# Designing a nanobody against a KTSC domain-containing protein

The target, a KTSC domain-containing protein from Burkholderiaceae: MQRYDDPDENSTVIGYEIFQEAIRVYFRDGSAYLYNYFTPRPEKVERLKLLAVAGDGLHTYIAQAVRHRYAMKIR

The starting nanobody, numbered sequentially along its chain: QVQLQESGGGLVQAGGSLRLSCAASGTITSTNIMGWYRQAPGKQREWVAGILLSGATAYADFVKGRFTISRDNAKNTVFLQMNSLKPEDTAVYYCNRSDLYSPSPTGPWGKGTQVTVSS

All structures and binding changes here are computed predictions, not measurements.

## Mutant 1

Q: What do A56D in CDR2 and S102Y in CDR3 do?

A: They are predicted to impair binding. Binder A56 lay against target E46, whereas D56, in a different pose, meets target F38 and forms a salt bridge with R41. An acid may be unwelcome beside E46. Position 102 makes no lasting contact either way. The parent sequence stays.

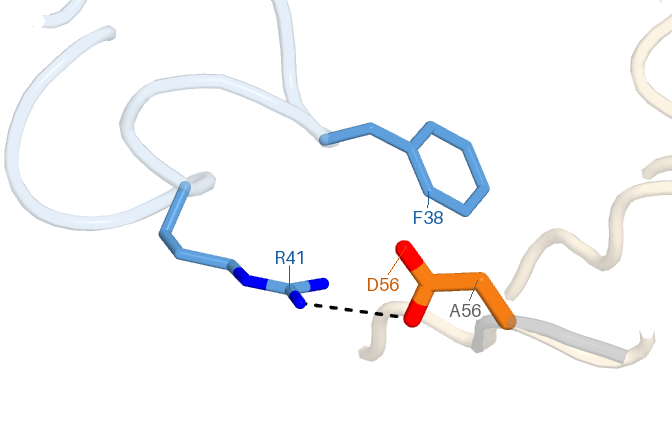
A56D near target F38 and R41, with the old binder laid onto the new pose (old side chain gray, new orange, target residues blue). The close-ups each come from a single predicted structure, whose polar contacts are dashed; some don't hold up in repeat predictions, and the text doesn't count them.

## Mutant 2

Q: How does the binder fare with I33V in CDR1, Y59F in CDR2 and Y101F in CDR3?

A: Predicted binding is weaker, so none is kept. The shorter V33 retains target L50 but loses V53, and position 59 gives up a faint touch on target L51. F101 holds target I18 and adds a backbone hydrogen bond to Q2, which may not offset the lost nonpolar contact.

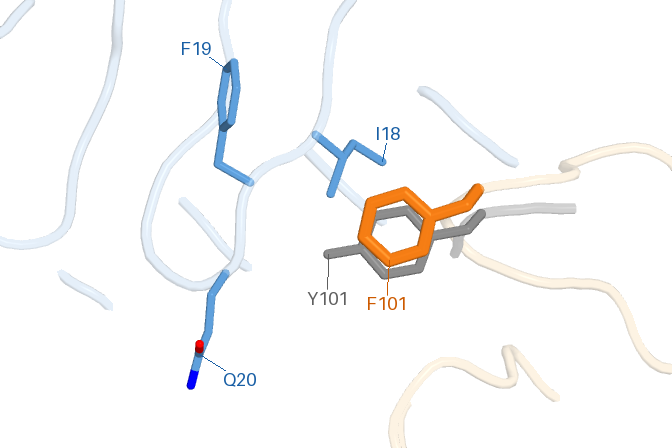
Y101F with target I18, F19 and Q20.

## Mutant 3

Q: What follows from A56I with L100M in CDR3?

A: The pair is predicted to improve binding and enters the parent sequence. Where alanine reached only target E46, I56 spans E43, E46 and R47, plausibly covering the hydrocarbon stems of these charged helix residues. M100 keeps leucine's partners, target I18 and K49. Binder W47 gains target L50, while binder P103 loses target V53. The substitutions share the credit.

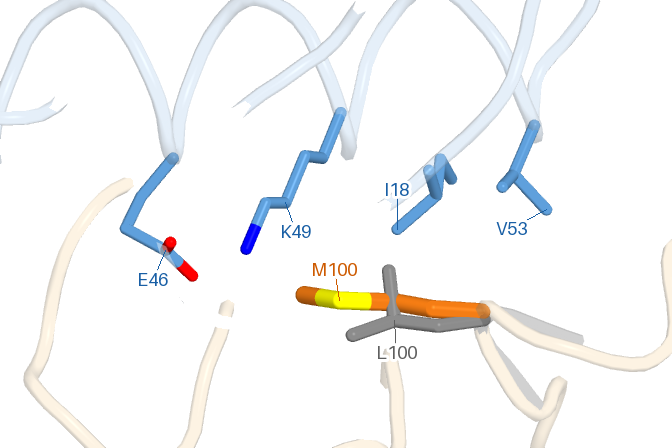
L100M with target I18, E46, K49 and V53.

## Mutant 4

Q: What happens with M100W and Y101L?

A: Predicted binding is much weaker, and both are dropped. The pose shifts: position 100 leaves target I18 and K49 for N36, F38 and A71. Y101 had touched target I18 and hydrogen-bonded to the Q20 backbone; L101 instead meets M72 and bonds through its own backbone to R24. Binder W47 loses target L50 and L51, and I56 loses E43. Tryptophan may be too bulky for the original site.

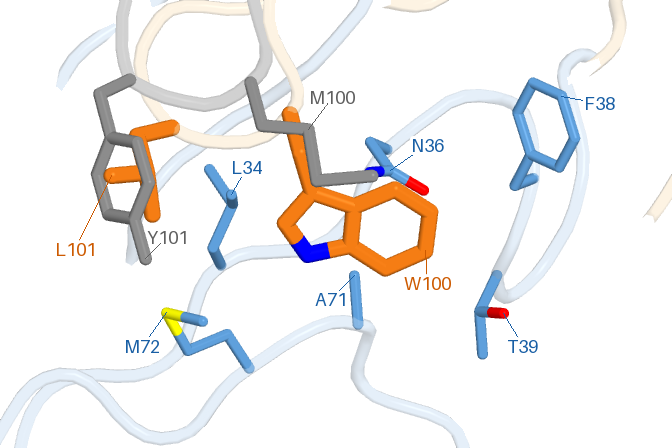
M100W and Y101L near target N36, F38, A71 and M72, with the old binder laid onto the new pose.

## Mutant 5

Q: What about I33M with L52T and A58Y in CDR2?

A: These are predicted to impair binding severely, and are discarded. No reliable binding mode emerges. In the parent sequence all three positions touch target L50, with I33 also reaching V53, L52 reaching E46 and A58 reaching L51. Tyrosine could crowd this nonpolar patch while threonine covers less of it.

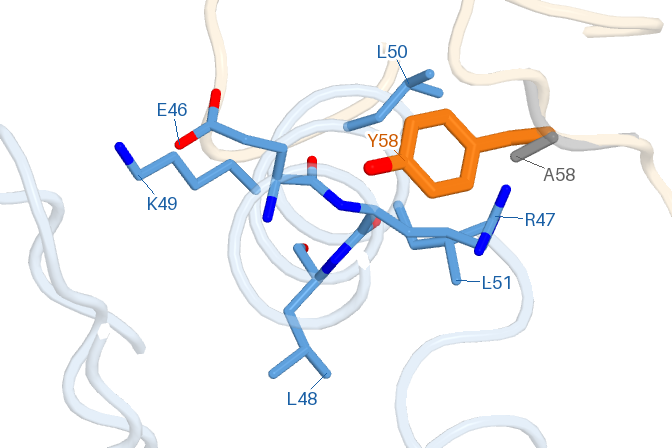
A58Y near target R47, L50 and L51, with the mutant laid onto the parent sequence's pose.

## Mutant 6

Q: How do I33L, L52Q and Y101G affect the binder?

A: Predicted binding is far weaker, so the parent sequence stands. The binder cannot be placed with confidence. Glutamine brings a polar amide to the position covering target L50, glycine removes the ring on target I18, and leucine reshapes the side chain facing V53. Any of these could contribute.

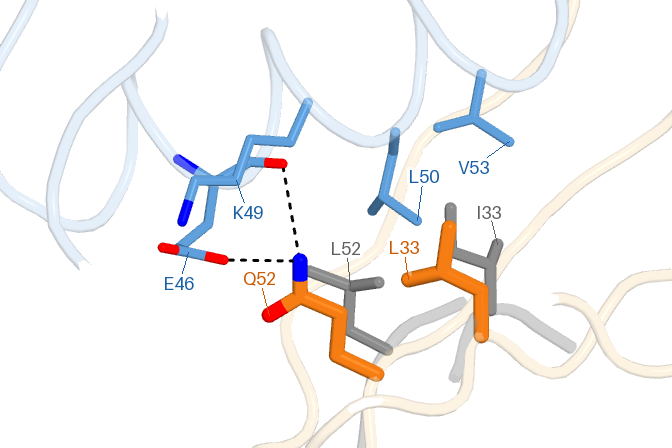
L52Q and I33L with target E46, K49, L50 and V53.

## Mutant 7

Q: What comes of I51E and I56L, both in CDR2?

A: The two are predicted to impair binding greatly and are set aside. L56 keeps target E46 and R47 but misses E43, and binder A58 loses target L51. Position 51 only grazes target L50 before and after. It usually faces a nanobody's core, so a charge there might disturb the loop.

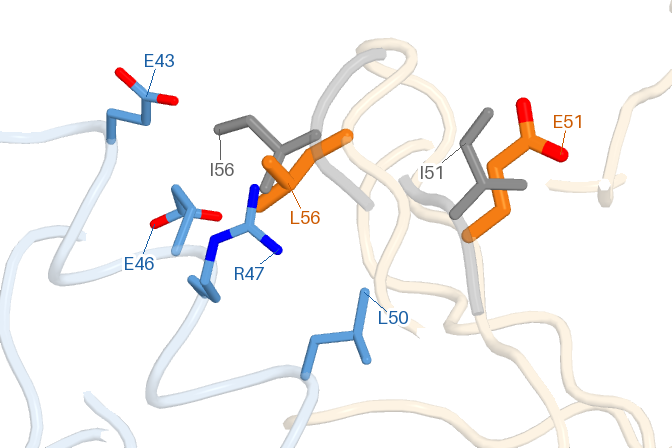
I56L and I51E with target E43, E46, R47 and L50.

## Mutant 8

Q: What is the effect of I56H with Y101F?

A: Predicted binding is much weaker, and neither is adopted. The modelled placement is uncertain. Histidine puts a polar ring where isoleucine lay along target E43, E46 and R47, and phenylalanine lacks the hydroxyl available to bond with the target's Q20 backbone. Their effects cannot be separated here.

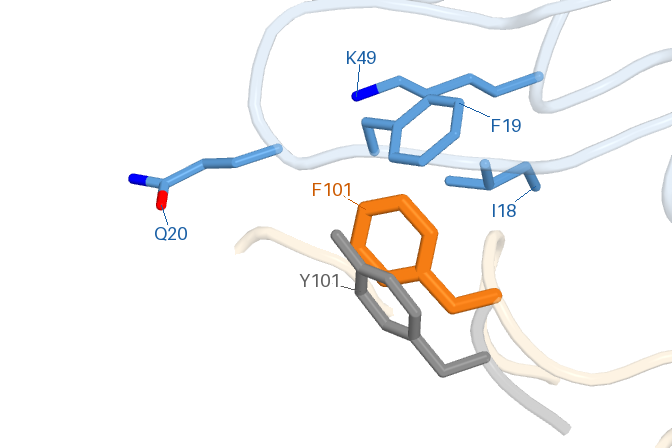
Y101F near target I18, F19 and Q20, with the mutant laid onto the parent sequence's pose.

## Mutant 9

Q: And I33V with Y101F?

A: Predicted binding is stronger, and both join the parent sequence. V33 keeps target V53 while releasing L50. F101 gives up the hydrogen bond to target Q20 but now lies against both I18 and F19, suggesting that nonpolar contact suits this strand.

Mutant 2 contained the same pair, but also carried Y59F and lacked I56 and M100. The value of a substitution may depend on its company.

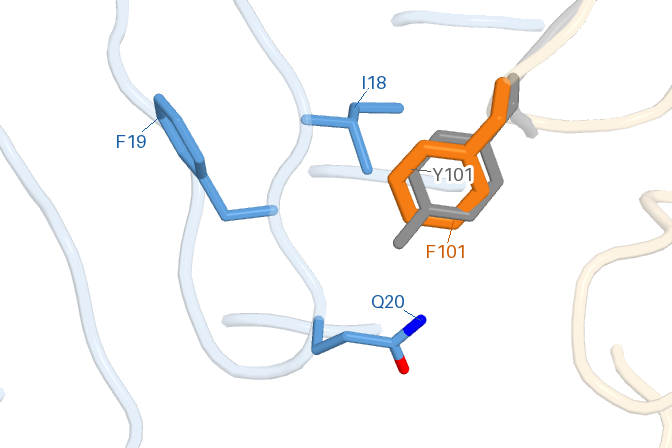
Y101F with target I18, F19 and Q20.

## Mutant 10

Q: What do M100L, F101Y and T106D do to CDR3?

A: Together they are predicted to impair binding, so the parent sequence is unchanged. L100 still meets target I18 and K49, but Y101 loses F19, and position 106 has no stable partner in either form. Binder V33 loses target V53, and L52 loses E46. Binder D61 also comes close to target D56, a pairing likely to repel.

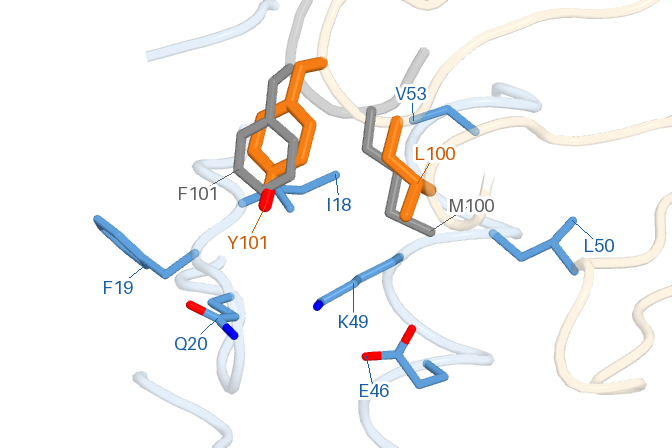
M100L and F101Y with target I18, F19, Q20 and K49.

## Mutant 11

Q: How does T57I in CDR2 combine with F101H?

A: Predicted binding is weaker, and the pair is left behind. Position 57 keeps its hydrogen bond to target R47, which uses the binder's backbone. H101 retains target I18 but not F19, so the smaller, more polar ring may cover the strand less well. Binder M100 adds a backbone hydrogen bond to target Q2.

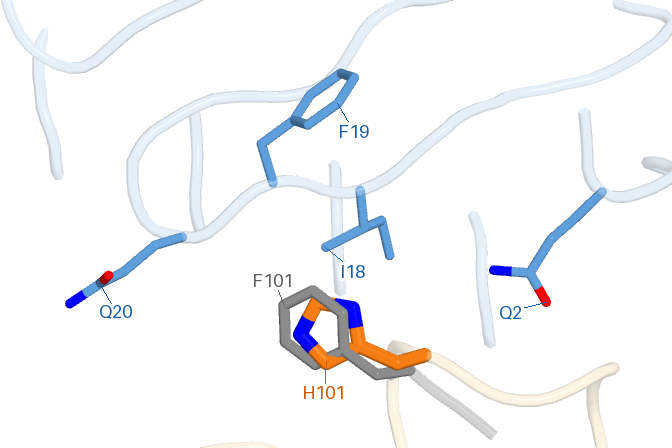
F101H with target Q2, I18, F19 and Q20.

## Mutant 12

Q: What happens with L52F and T57I?

A: This combination is predicted to impair binding sharply and is not retained. No convincing complex forms in the model. Since I57 preserved the bond to target R47 in mutant 11, suspicion falls on F52, whose ring may not fit where leucine met target E46 and L50.

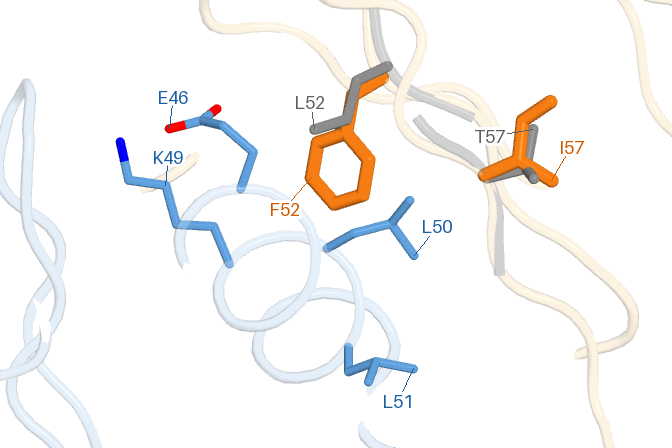
L52F and T57I near target E46, L50 and L51, with the mutant laid onto the parent sequence's pose.

## Mutant 13

Q: What results from L52Y, T57V and M100F?

A: Predicted binding is far weaker, and the parent sequence stays. The binder's position is unresolved. Rigid rings replace flexible side chains at two sites, one against target E46 and L50, the other against I18 and K49. Either could cause crowding, though V57, at the position bonding to target R47, may also matter.

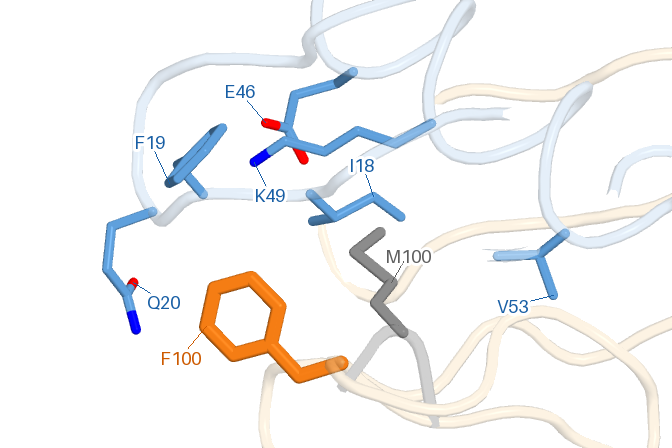
M100F near target I18 and K49, with the mutant laid onto the parent sequence's pose.

## Mutant 14

Q: How does the binder respond to I56F and F101Y?

A: The substitutions are predicted to impair binding greatly, and both are dropped. F56 touches target E43 and E46 but loses R47. Y101 keeps target I18 and F19 and adds hydrogen bonds to the F19 and Q20 backbone. Extra bonds evidently need not help, and a flat ring at 56 may fit the helix poorly.

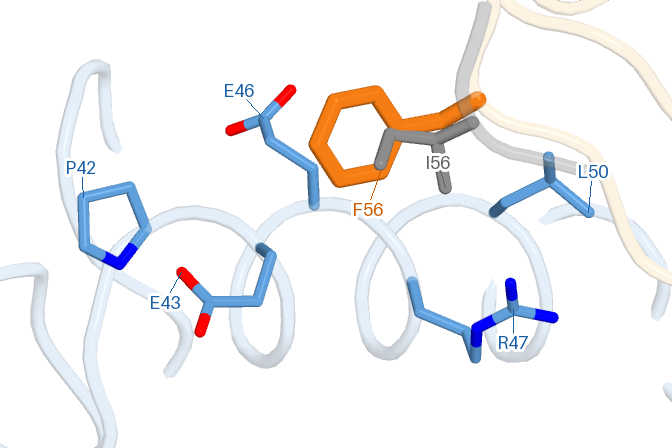
I56F with target E43, E46, R47 and L50.

## Mutant 15

Q: What about L52F with P103Y and P105V in CDR3?

A: Predicted binding is much weaker, so none carries forward. No trustworthy pose is found. Binder P103 only brushed target Q2 and P105 had no regular partner, but replacing prolines could loosen the loop. As in mutant 12, F52 displaces the leucine on target E46 and L50.

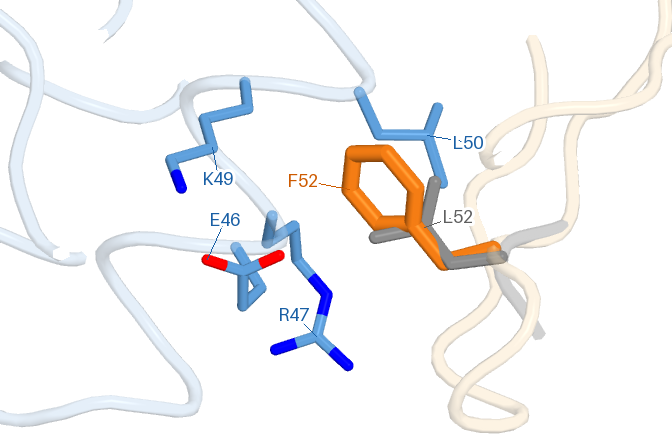
L52F near target E46 and L50, with the mutant laid onto the parent sequence's pose.

## Mutant 16

Q: What do L52I, T57E and M100S bring?

A: They are predicted to impair binding severely and are discarded. The docking is uncertain. Serine is probably too short to cover target I18 and K49 as methionine did, glutamate adds charge near the acidic end of the helix, and isoleucine branches differently against target L50. No single cause can be isolated.

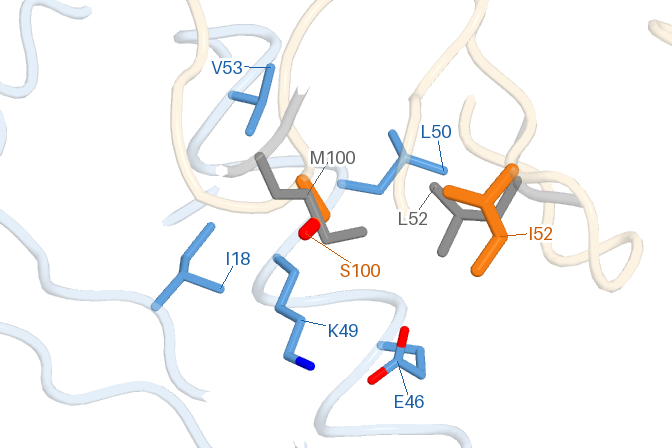
M100S and L52I near target I18, E46, K49 and L50, with the mutant laid onto the parent sequence's pose.

## Mutant 17

Q: What follows from G50N and I56V in CDR2?

A: Predicted binding is far weaker, leaving the parent sequence in place. No dependable arrangement emerges. Binder G50 just grazed target L50, and there may be little room for an asparagine side chain. Valine also shortens the side chain that spanned target E43, E46 and R47.

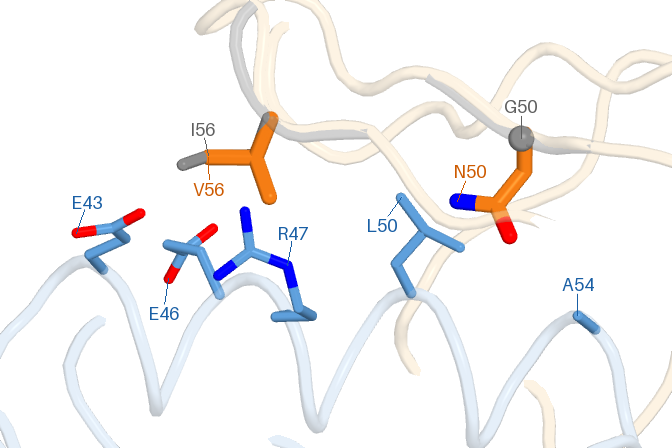
I56V and G50N near target E43, E46, R47 and L50, with the mutant laid onto the parent sequence's pose.

## Mutant 18

Q: How do F101Y and P103V fare?

A: The pair is predicted to impair binding and is not kept. Y101 holds target I18 but trades F19 for a hydrogen bond to the Q20 backbone. V103, like proline, only skims target Q2. Tyrosine at 101 also featured in mutants 10 and 14, which suggests a preference for phenylalanine in this background, though it never changed alone.

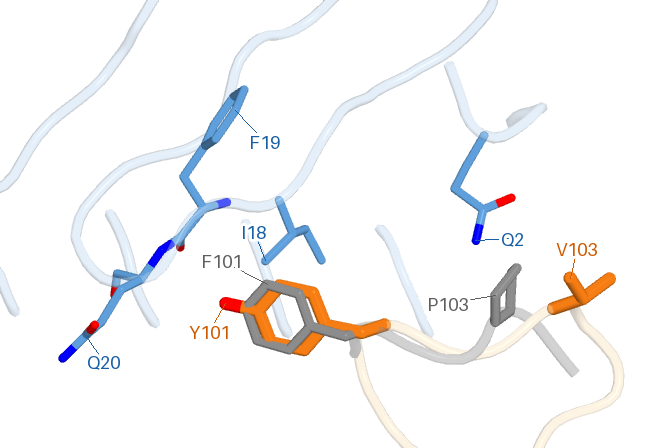
F101Y and P103V with target Q2, I18, F19 and Q20.

## Mutant 19

Q: What is the effect of T57Y with S98K and P103R in CDR3?

A: Predicted binding is stronger, and all three are carried forward. S98 hardly reached target V53, whereas K98 rests against it, probably through its long hydrocarbon stem. Y57 preserves the backbone hydrogen bond to target R47, and R103 remains marginal at Q2. The added positive charge might suit the target's acidic residues, but no salt bridge appears, and no one substitution can claim the gain.

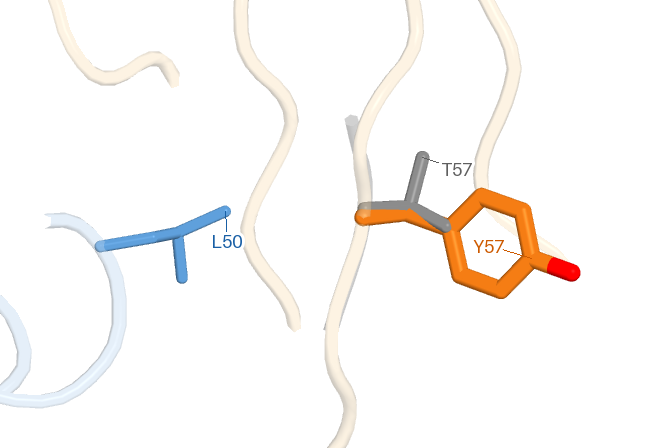
T57Y with target L50.

## What the target wants

Mutant 19 is the best design overall, with a confidently modelled interface and much stronger predicted binding than the start. It carries I33V, A56I, T57Y, S98K, L100M, Y101F and P103R.

Its sequence: QVQLQESGGGLVQAGGSLRLSCAASGTITSTNVMGWYRQAPGKQREWVAGILLSGIYAYADFVKGRFTISRDNAKNTVFLQMNSLKPEDTAVYYCNRKDMFSRSPTGPWGKGTQVTVSS

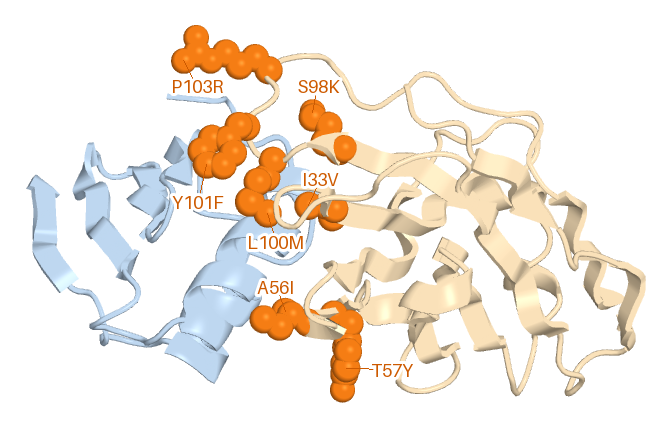
The final complex, with the target pale blue, the binder pale orange and side chains that differ from the start as orange spheres.

The predictions favor close-fitting, largely nonpolar cover of the target's helix. Binder W47, in the framework, contacts target L50, L51, A54 and D56. The small A58 meets L50 and L51, and L52 meets E46 and L50. Isoleucine is the favored side chain at 56, spanning target E43, E46 and R47, while V33 and the long K98 share target V53. Position 57 bonds to target R47 through its backbone and can do so with varied side chains.

On the target's strand, the predictions favor flexible methionine at binder position 100, against I18 and the helix's K49, and phenylalanine at 101, against I18 and F19.

They disfavor replacing binder L52, since every mutant that did so lacked a reliable pose. They also caution against rings or an acid at 56, rings or serine at 100, bulk at 50 or 58, charge at 51, and trading nonpolar cover at 101 for hydrogen bonds. Each of these cautions is inferred from substitutions made in combination.